A tyrosine on one strand of the target, a glutamine amidotransferase domain-containing protein, lay at the heart of this site, where the helix and the loop of a 63-residue minibinder both met it.

Target sequence: MLRSLNILVVDNKSKHYQEIEDYLRKKGATIIKADPLKADIKKINFDIVGGAILTGGNDFLIEKKRKFNYNVIRFLNNKPILGICYGHEFLIEYYKGHLYHMKWRSQGFSYVQIIKSNSLVEKGKLSVYKGHSYATGILPEDLEDLAHSSDCEYEMIQHKSHPHFGVQFHPEMTKDGKIIFDNFLNLCRKRMI

Starting binder: MTEEEDKEERKEFREAMREAFRLMEEAGLTGILELDVPPDPKNGRPSIRAILKEALKLIERLR

Folding the sequences together gives this model.
């Protein structure tokens, strides 16, 4: 009998939070939702968390959101994490990378080139939705580059030793992107033992 | 743009960013590099010249 998979979803105010939640539940995950502006990190039982998703959102520069996301990354250093857009940017900064602010927002349906097969997706072209104003300028040494696009050098990253992944695009918005959620949940299930 | 030219442009982008943030760090600056130039029409990324110019401009303002 399969054990229930608990996914901590840090809702950084994603416009598509409900779509993410619905897809995870459809795939058999139980959701623990945290609002980084209201939740008490001390009340989260990280022992039962099988993995975490740091969503996209708004108001990137709010220090309270930053601190909450960083604590989640720290407490789950041996559990899978997927950072999406805003969450990807928190992962970059947590691991001591550097961001730049783009003059023009990257927005709309596009393609990314996955340059290395990994736990979440195979090498190849992926159809995605983009919506970001920041991008990674410096990839930290502990992170590995997995994808790029015409306007974003670091579209996908993974940590070299922790099961932590970031994507600058929004996988919840396309059929191709949802493959990343399927494989993320599979990774979480494999590591529950 | 050819695949080979794209690889070289991406390498130059990475090197320019490394140099820009190195200069900022030596000047005691931290934070996000603000780019107020349009992306390069050939590849959609900020140009090498723009990256370095904006970093040097920020450093000059602090002198």
């Amino acid at each position: 009998m399969l054990r229930s998979l608990n996914i901590l979803v840090v809702d950084n105010k994603s416009k598509h939070y409900q779509e993410i939640e619905d897809y995870l539940r459809k795939k058999g995950a139980t959701i623990i939702k945290a609002d980084p502006l209201k939740a008490d990190i001390k009340k989260i039982n990280f022992d039962i968390v099988g993995g975490a998703i740091l969503t996209g959102g708004n108001d990137f520069l709010i220090e309270k959101k930053r601190k909450f996301n960083y604590n989640v990354i720290r407490f789950l250093n041996n559990k899978p994490i997927l950072g999406i857009c805003y969450g990807h940017e928190f992962l970059i900064e947590y691991y001591k990378g550097h961001l730049y602010h783009m003059k023009w927002r990257s927005q709309g349906f596009s393609y990314v080139q996955i340059i290395k097969s990994n736990s979440l997706v195979e090498k190849g072209k992926l159809s995605v939705y983009k919506g970001h104003s920041y991008a990674t300028g410096i990839l930290p040494e502990d992170l590995e580059d997995l994808a790029h696009s015409s306007d974003c050098e670091y579209e996908m990253i993974q940590h070299k030793s922790h099961p932590h992944f970031g994507v600058q695009f929004h996988p919840e918005m396309t059929k191709d992107g949802k493959i990343i959620f399927d494989n993320f949940l599979n990774l979480c299930r494999k590591r529950m033992i | 743009m050819t695949e080979e030219e794209d690889k070289e442009e991406r390498k130059e982008f990475r090197e320019a960013m490394r140099e820009a943030f190195r200069l900022m760090e030596e000047a005691g600056l931290t934070g996000i590099l603000e780019l107020d130039v349009p992306p390069d029409p050939k590849n959609g990324r900020p140009s090498i010249r723009a990256i370095l110019k904006e970093a040097l401009k920020l450093i000059e303002r602090l002198r």

That tyrosine was Y100. The binder's first helix presented F13 and M17 to it, while the loop from I32 onward ran alongside, making backbone hydrogen bonds with target L99 and H101. Every mutation below was in the binder, and residue numbers above 63 always belong to the target. All structures were predicted, and effects on binding were computed from them, not measured.

## Mutant 1: E9Y

E9, on the first helix, had no steady contact with the target. Predicted affinity for the E9Y mutant went up, making it the running best. The tyrosine lay against target E153, and binder I32 gained contacts with target F60 and L61. An aromatic ring probably suited this acidic neighbourhood better than another carboxylate did.

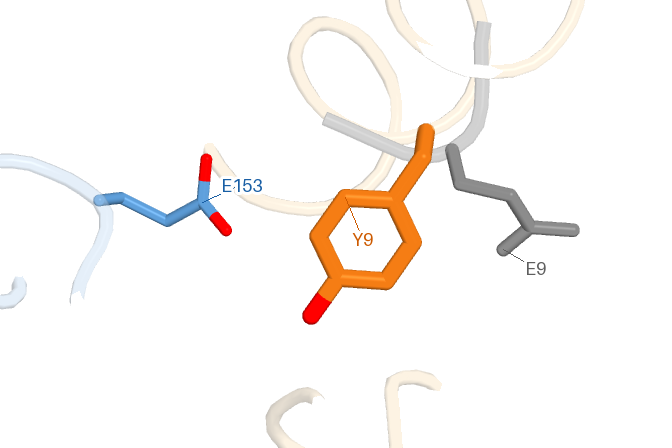
E9Y beside target E153, with the old side chain in gray, the new one in orange and the target in blue. Each close-up shows one of several predicted models, with close polar atoms joined by dashes; the text goes by what most predictions agree on, which may be fewer bonds.

## Mutant 2: F21T/L35T

Helix residue F21 rested on target H98 and I138, while loop residue L35 touched Y100 and paired with the H101 backbone. With F21T/L35T introduced, binding was predicted to weaken greatly. T35 kept the leucine's contacts, but T21 lost I138. Threonine may have been too short to replace the ring, although neither mutation was tested alone.

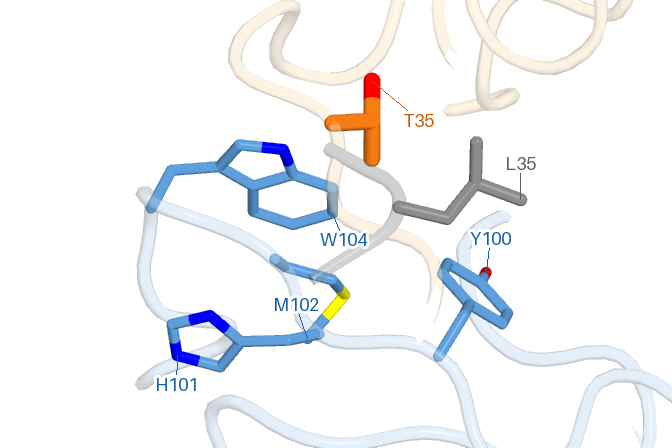
L35T near target Y100, H101, M102 and W104, with the old binder laid onto the new pose.

## Mutant 3: R10Y/M17F

On the helix, R10 only grazed target H148 and E153, and M17 sat against Y100 and G137. In the R10Y/M17F mutant, the modelled interaction was much weakened. Yet Y10 hydrogen-bonded to the backbone of S149, S150, C152 and E153, and F17 added I138 to the methionine's contacts. These gains did not explain the result, though binder I32 lost target F60 and L61.

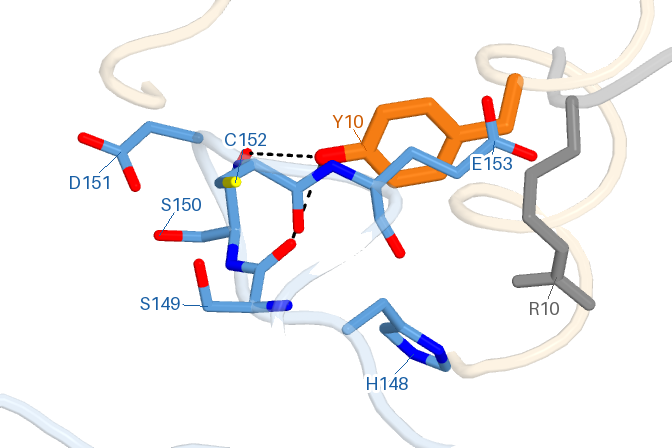
R10Y beside the target stretch from H148 to E153.

## Mutant 4: F13I/D36L

Helix residue F13 touched target Y100, G137 and E153, and loop residue D36 hydrogen-bonded to H101 and the K103 backbone. The binder bearing F13I/D36L was predicted to engage the target far less tightly than the running best. It could not be placed reliably, so its contacts were unknown. Losing the broad aromatic face at position 13 was one plausible cause.

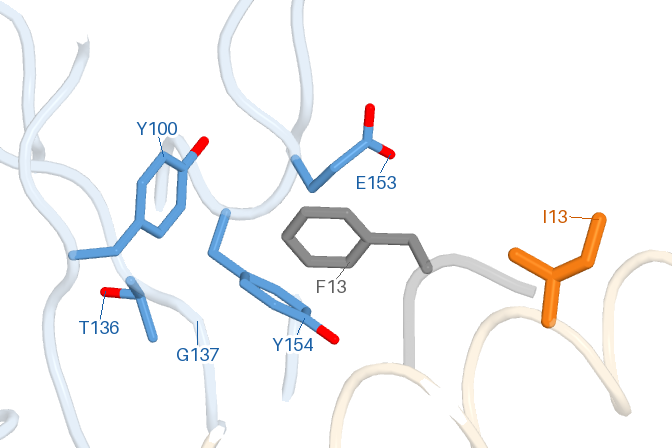
F13I laid onto the earlier design's pose, among target Y100, G137, E153 and Y154.

## Mutant 5: L35K

L35 lay in the loop, its side chain on target Y100 and its backbone bonded to H101. Per the model, L35K probably did not alter affinity, and it was not kept. The lysine only brushed H101, but binder I32 picked up Y100 and L33 paired with the L99 backbone. Neighbouring residues may have compensated, making the leucine dispensable.

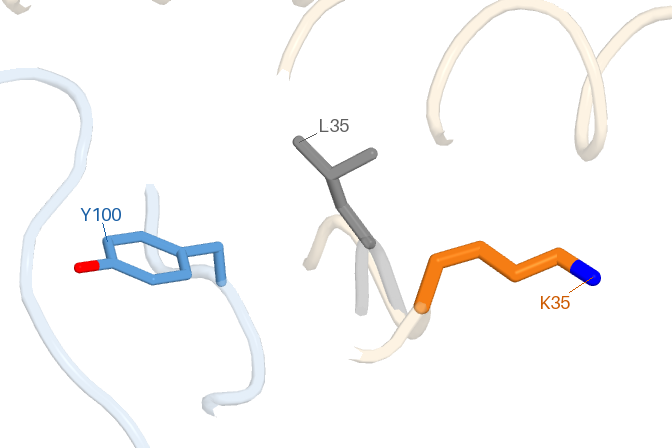
L35K next to target Y100.

## Mutant 6: E34K/R45D

In the loop, E34 lightly touched target H101 and Y134, and R45 formed a salt bridge with E153. The prediction for E34K/R45D was a large regression from the running best. K34 lay against H101 and D45 against D151, and the salt bridge was gone. Either charge reversal could have hurt, since one put an acid among target acids and the other a lysine near target K103.

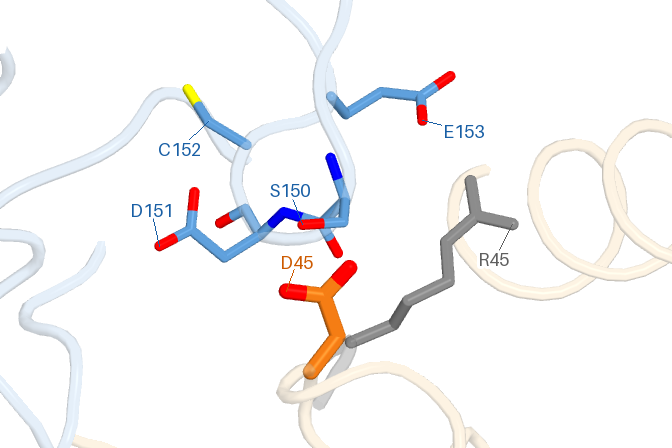
R45D with target S150, D151, C152 and E153.

## Mutant 7: F13D/M17G

F13 and M17, a helical turn apart, both covered target Y100 and G137, and F13 also reached E153. Predicted affinity for the F13D/M17G mutant went down. The binder shifted, with D13 close to the like-charged E153 and G17 scarcely reaching I138. Charge repulsion, lost hydrophobic surface and glycine's poor fit in helices could all have contributed.

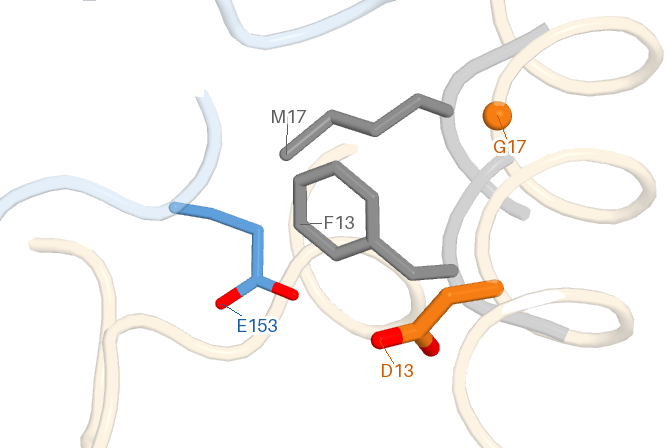
F13D/M17G near target E153, with the old binder laid onto the new pose.

## Mutant 8: L35S/V37Y

Loop residues L35 and V37 both leaned on target Y100 and bonded to the H101 backbone, with V37 also pairing with K103. When L35S/V37Y was introduced, computed binding weakened sharply. S35 kept its backbone bond and Y37 only skimmed K103, while both, along with binder F13, lost Y100. Since position 35 had tolerated lysine, the bulky tyrosine was the likelier culprit, though this was unproven.

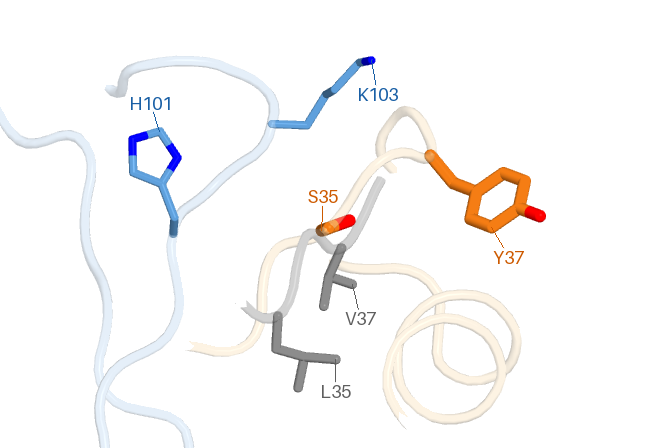
L35S/V37Y beside target H101 and K103, with the old binder laid onto the new pose.

## Mutant 9: R45Q/P46V

Further along the loop, R45 paired its charge with target E153, and P46 made glancing contact with Y100, D151 and E153. In the R45Q/P46V mutant, the predicted interaction was roughly preserved, and the running best stood. Q45 brushed S150, and V46 settled against D151. The salt bridge was apparently not essential, or new contacts offset its loss.

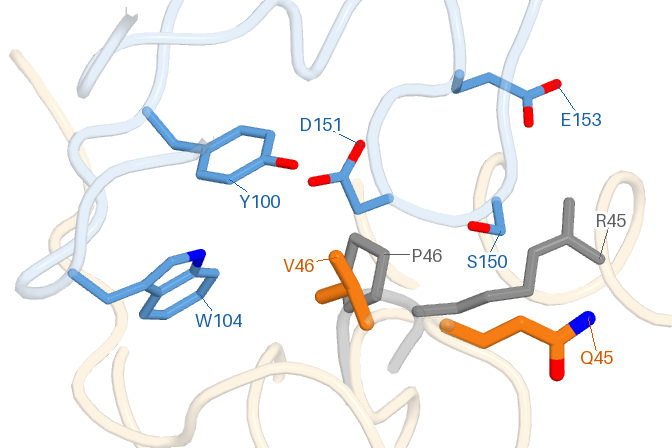
R45Q/P46V with target Y100, W104, S150, D151 and E153.

## Mutant 10: M17V

M17 reached from the helix to target Y100 and G137. The binder bearing M17V was expected to hold the target less tightly than the running best. Valine touched G137 and I138 but no longer Y100. This single mutation suggested that methionine's reach mattered, although a beta-branched residue is also less comfortable in a helix.

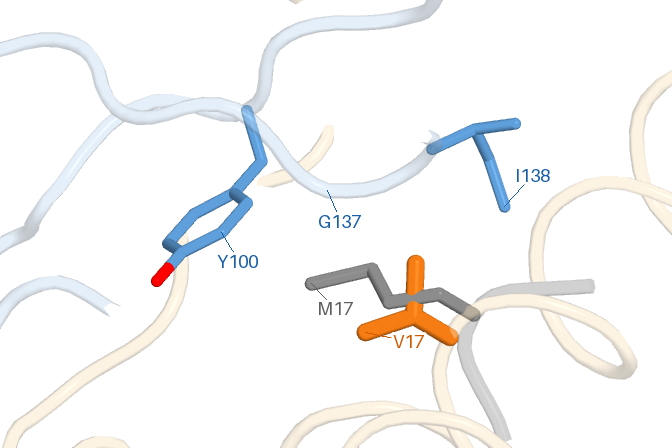
M17V among target Y100, G137 and I138.

## Mutant 11: P38E

Loop residue P38 rested against target K103. According to the model, P38E probably left affinity about the same, and it was not carried forward. Glutamate kept the contact but formed no salt bridge with the lysine, which may be why the added charge brought nothing.

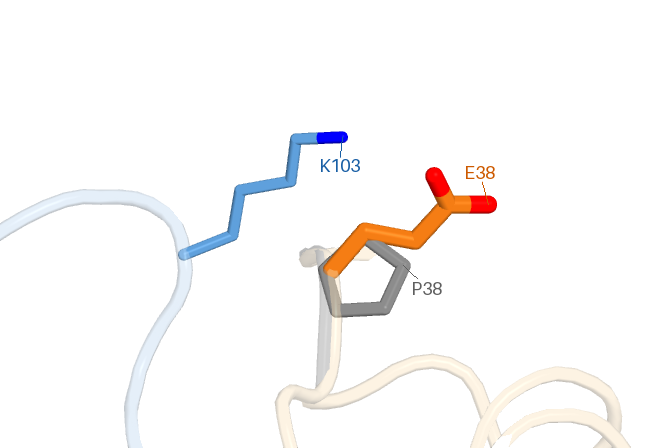
P38E next to target K103.

## Mutant 12: T2S/P39D

T2, near the binder's amino terminus, had no steady contact, whereas loop residue P39 lay on target W104. T2S/P39D came out as a predicted step back from the running best. S2 likewise made no steady contact, D39 hardly met W104, and binder D36 lost its hold on K103. A carboxylate was probably a poorer partner for tryptophan than the proline ring had been.

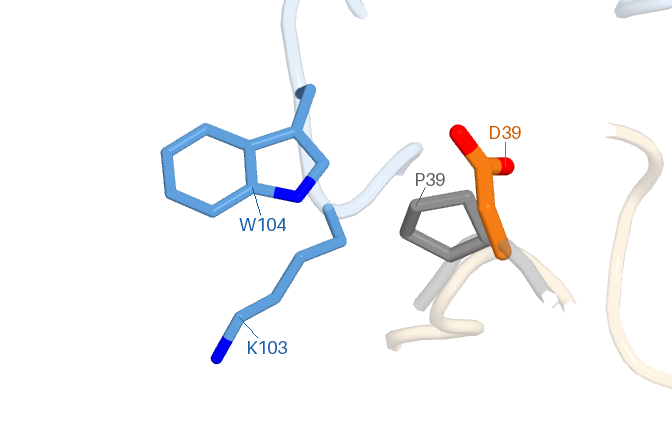
P39D beside target K103 and W104.

## Mutant 13: F21Y/D36A

F21 sat on target H98 and I138, while D36 touched K103 and hydrogen-bonded to its backbone and to H101. Predicted affinity for the F21Y/D36A mutant rose, and both mutations joined E9Y in the running best. In a shifted pose, Y21 kept the ring's contacts and hydrogen-bonded to the backbone of L99 and Y100, while A36 nestled against K103 and W104. Either the new hydroxyl or the small nonpolar side chain could have supplied the gain.

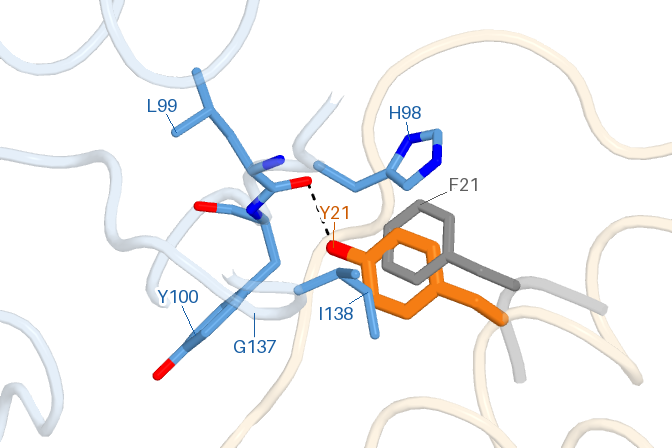
F21Y among target H98, L99, Y100, G137 and I138.

## Mutant 14: R14F/L35P

Helix residue R14 just reached target Y154, and L35 touched Y100 while pairing with the backbone of H101 and K103. With R14F/L35P in the binder, binding was predicted to weaken severely. No reliable pose emerged. Proline lacks a backbone amide hydrogen and may have broken the pairing, though R14F could also have contributed.

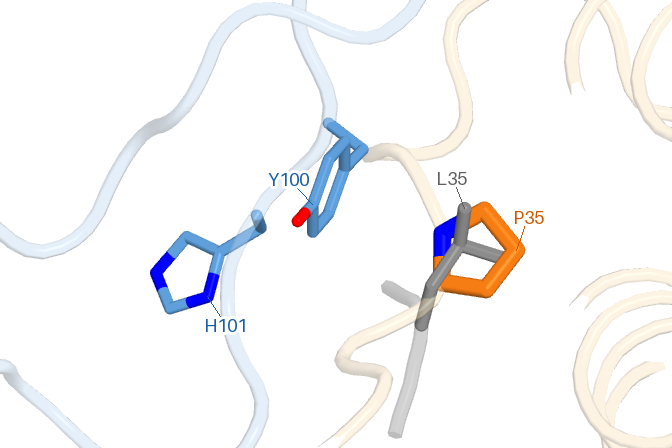
L35P laid onto the earlier design's pose, beside target Y100 and H101.

## Mutant 15: Y21F/L33P

Y21 contacted target H98 and I138 and bonded to the L99 and Y100 backbone, while loop residue L33 offered only a backbone bond to H101. In the Y21F/L33P mutant, the modelled interaction was strengthened, and it became the running best. F21 kept the packing without the hydrogen bonds, so the hydroxyl was unnecessary here. P33 retained the H101 bond, which a proline carbonyl can accept, and added contact with Y100. It may also have stiffened the loop in a useful shape.

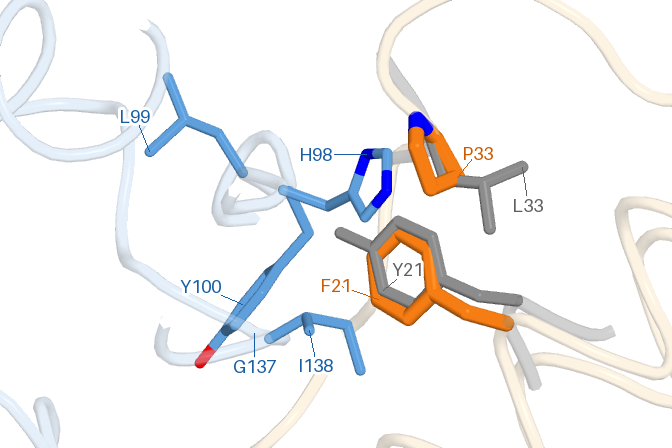
Y21F/L33P with target H98, L99, Y100, G137 and I138.

## Mutant 16: Y9F/P33L

Y9 lay against target E153, and P33 touched Y100 and bonded to the H101 backbone. The binder carrying Y9F/P33L was predicted to grip the target far less tightly than the running best. F9 still met E153, but L33 had no steady contact, and binder E3 lost a salt bridge with K123. The contacts pointed toward the missing proline, without ruling out the missing hydroxyl.

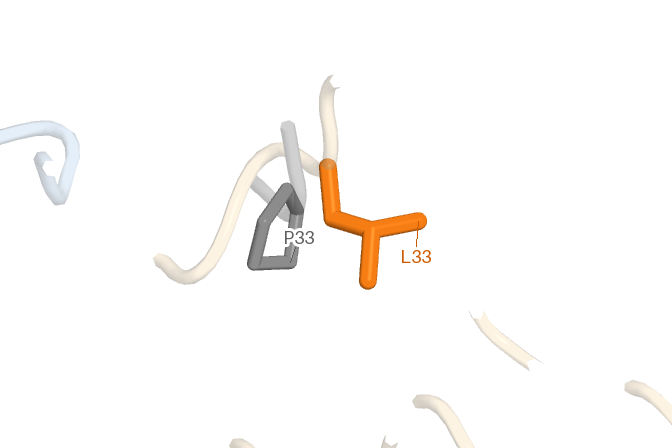
P33L with the old binder laid onto the new pose and no target residue close enough to draw.

## Mutant 17: E34L/P41H

In the loop, E34 now rested on target H101 and K103, while P41 had no steady contact. Per the model, E34L/P41H probably lowered affinity a great deal. The binder shifted, and neither new side chain held onto the target. Glutamate may have suited the basic K103 better than leucine did, or P41 may have helped shape the loop.

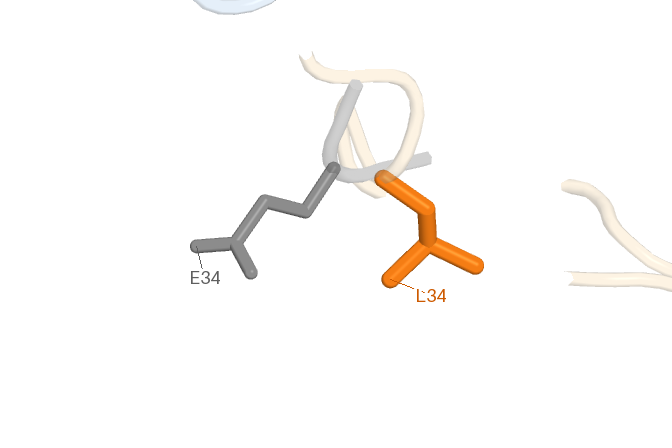
E34L with the old binder laid onto the new pose and no target residue near enough to show.

## Mutant 18: P33H/P46Y

P33 sat against target Y100 and paired with H101, and P46 covered the target loop from S150 to E153. P33H/P46Y registered as a large computed regression from the running best. H33 kept the backbone bond but lost Y100, and Y46 exchanged the proline's packing for a hydrogen bond to the D151 backbone. Both sites may have preferred a compact, rigid residue, though their effects could not be separated.

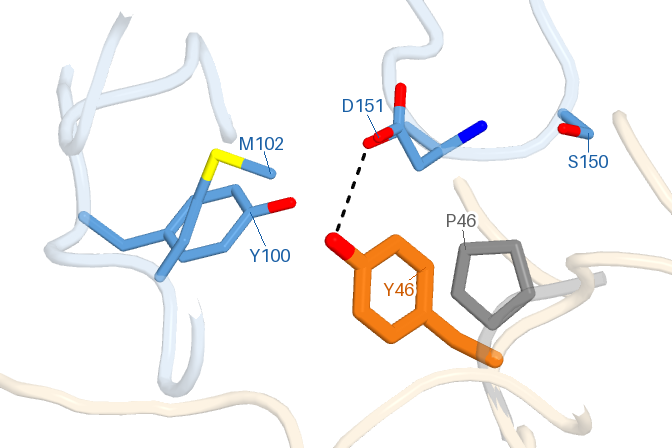
P46Y near target Y100, M102, S150 and D151, with the old binder laid onto the new pose.

## The best design and what the target wants

Mutant 15 was the best overall. It differed from the start by E9Y/L33P/D36A and ranked far above it in predicted binding, with a confidently modelled interface.

Final binder: MTEEEDKEYRKEFREAMREAFRLMEEAGLTGIPELAVPPDPKNGRPSIRAILKEALKLIERLR

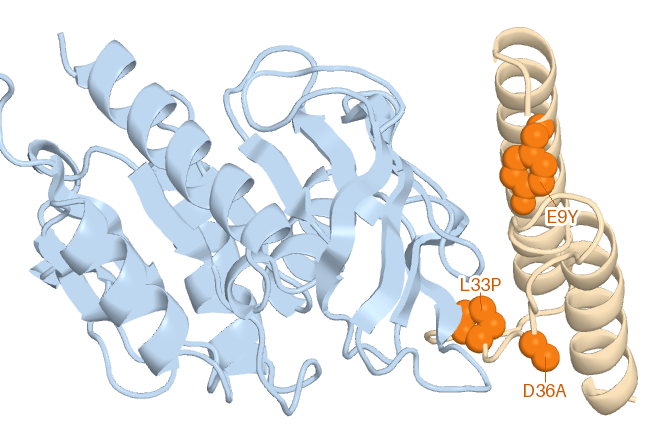
The final complex, with the target in pale blue, the binder in pale orange and side chains that differ from the start as orange spheres.

The predictions favored a binder that surrounded target Y100 with nonpolar side chains while pairing its own backbone with H101. On the helix, that meant tyrosine at 9 against E153, phenylalanine at 13 against E153 and Y154, a long, flexible methionine at 17 reaching Y100, and an aromatic ring at 21 spanning H98 and I138. Of these preferences, only those at 9 and 17 rested on single mutations.

In the loop, the favored design had I32, P33, L35 and V37 against Y100, glutamate at 34 beside H101 and K103, alanine at 36 against K103 and W104, and prolines at 39 and 46. Lysine at 35, glutamate at 38 and R45Q/P46V were tolerated without predicted benefit.

The predictions argued against short side chains at 13, 17 and 21, acids at 13 or 45 facing the target's acidic loop, and aspartate at 39. They also disfavored lysine or leucine at 34, bulky rings at 37 or 46, and proline at 35, where the backbone paired with the target. Most of these warnings came from double mutants, so the blame for any one position remained an inference.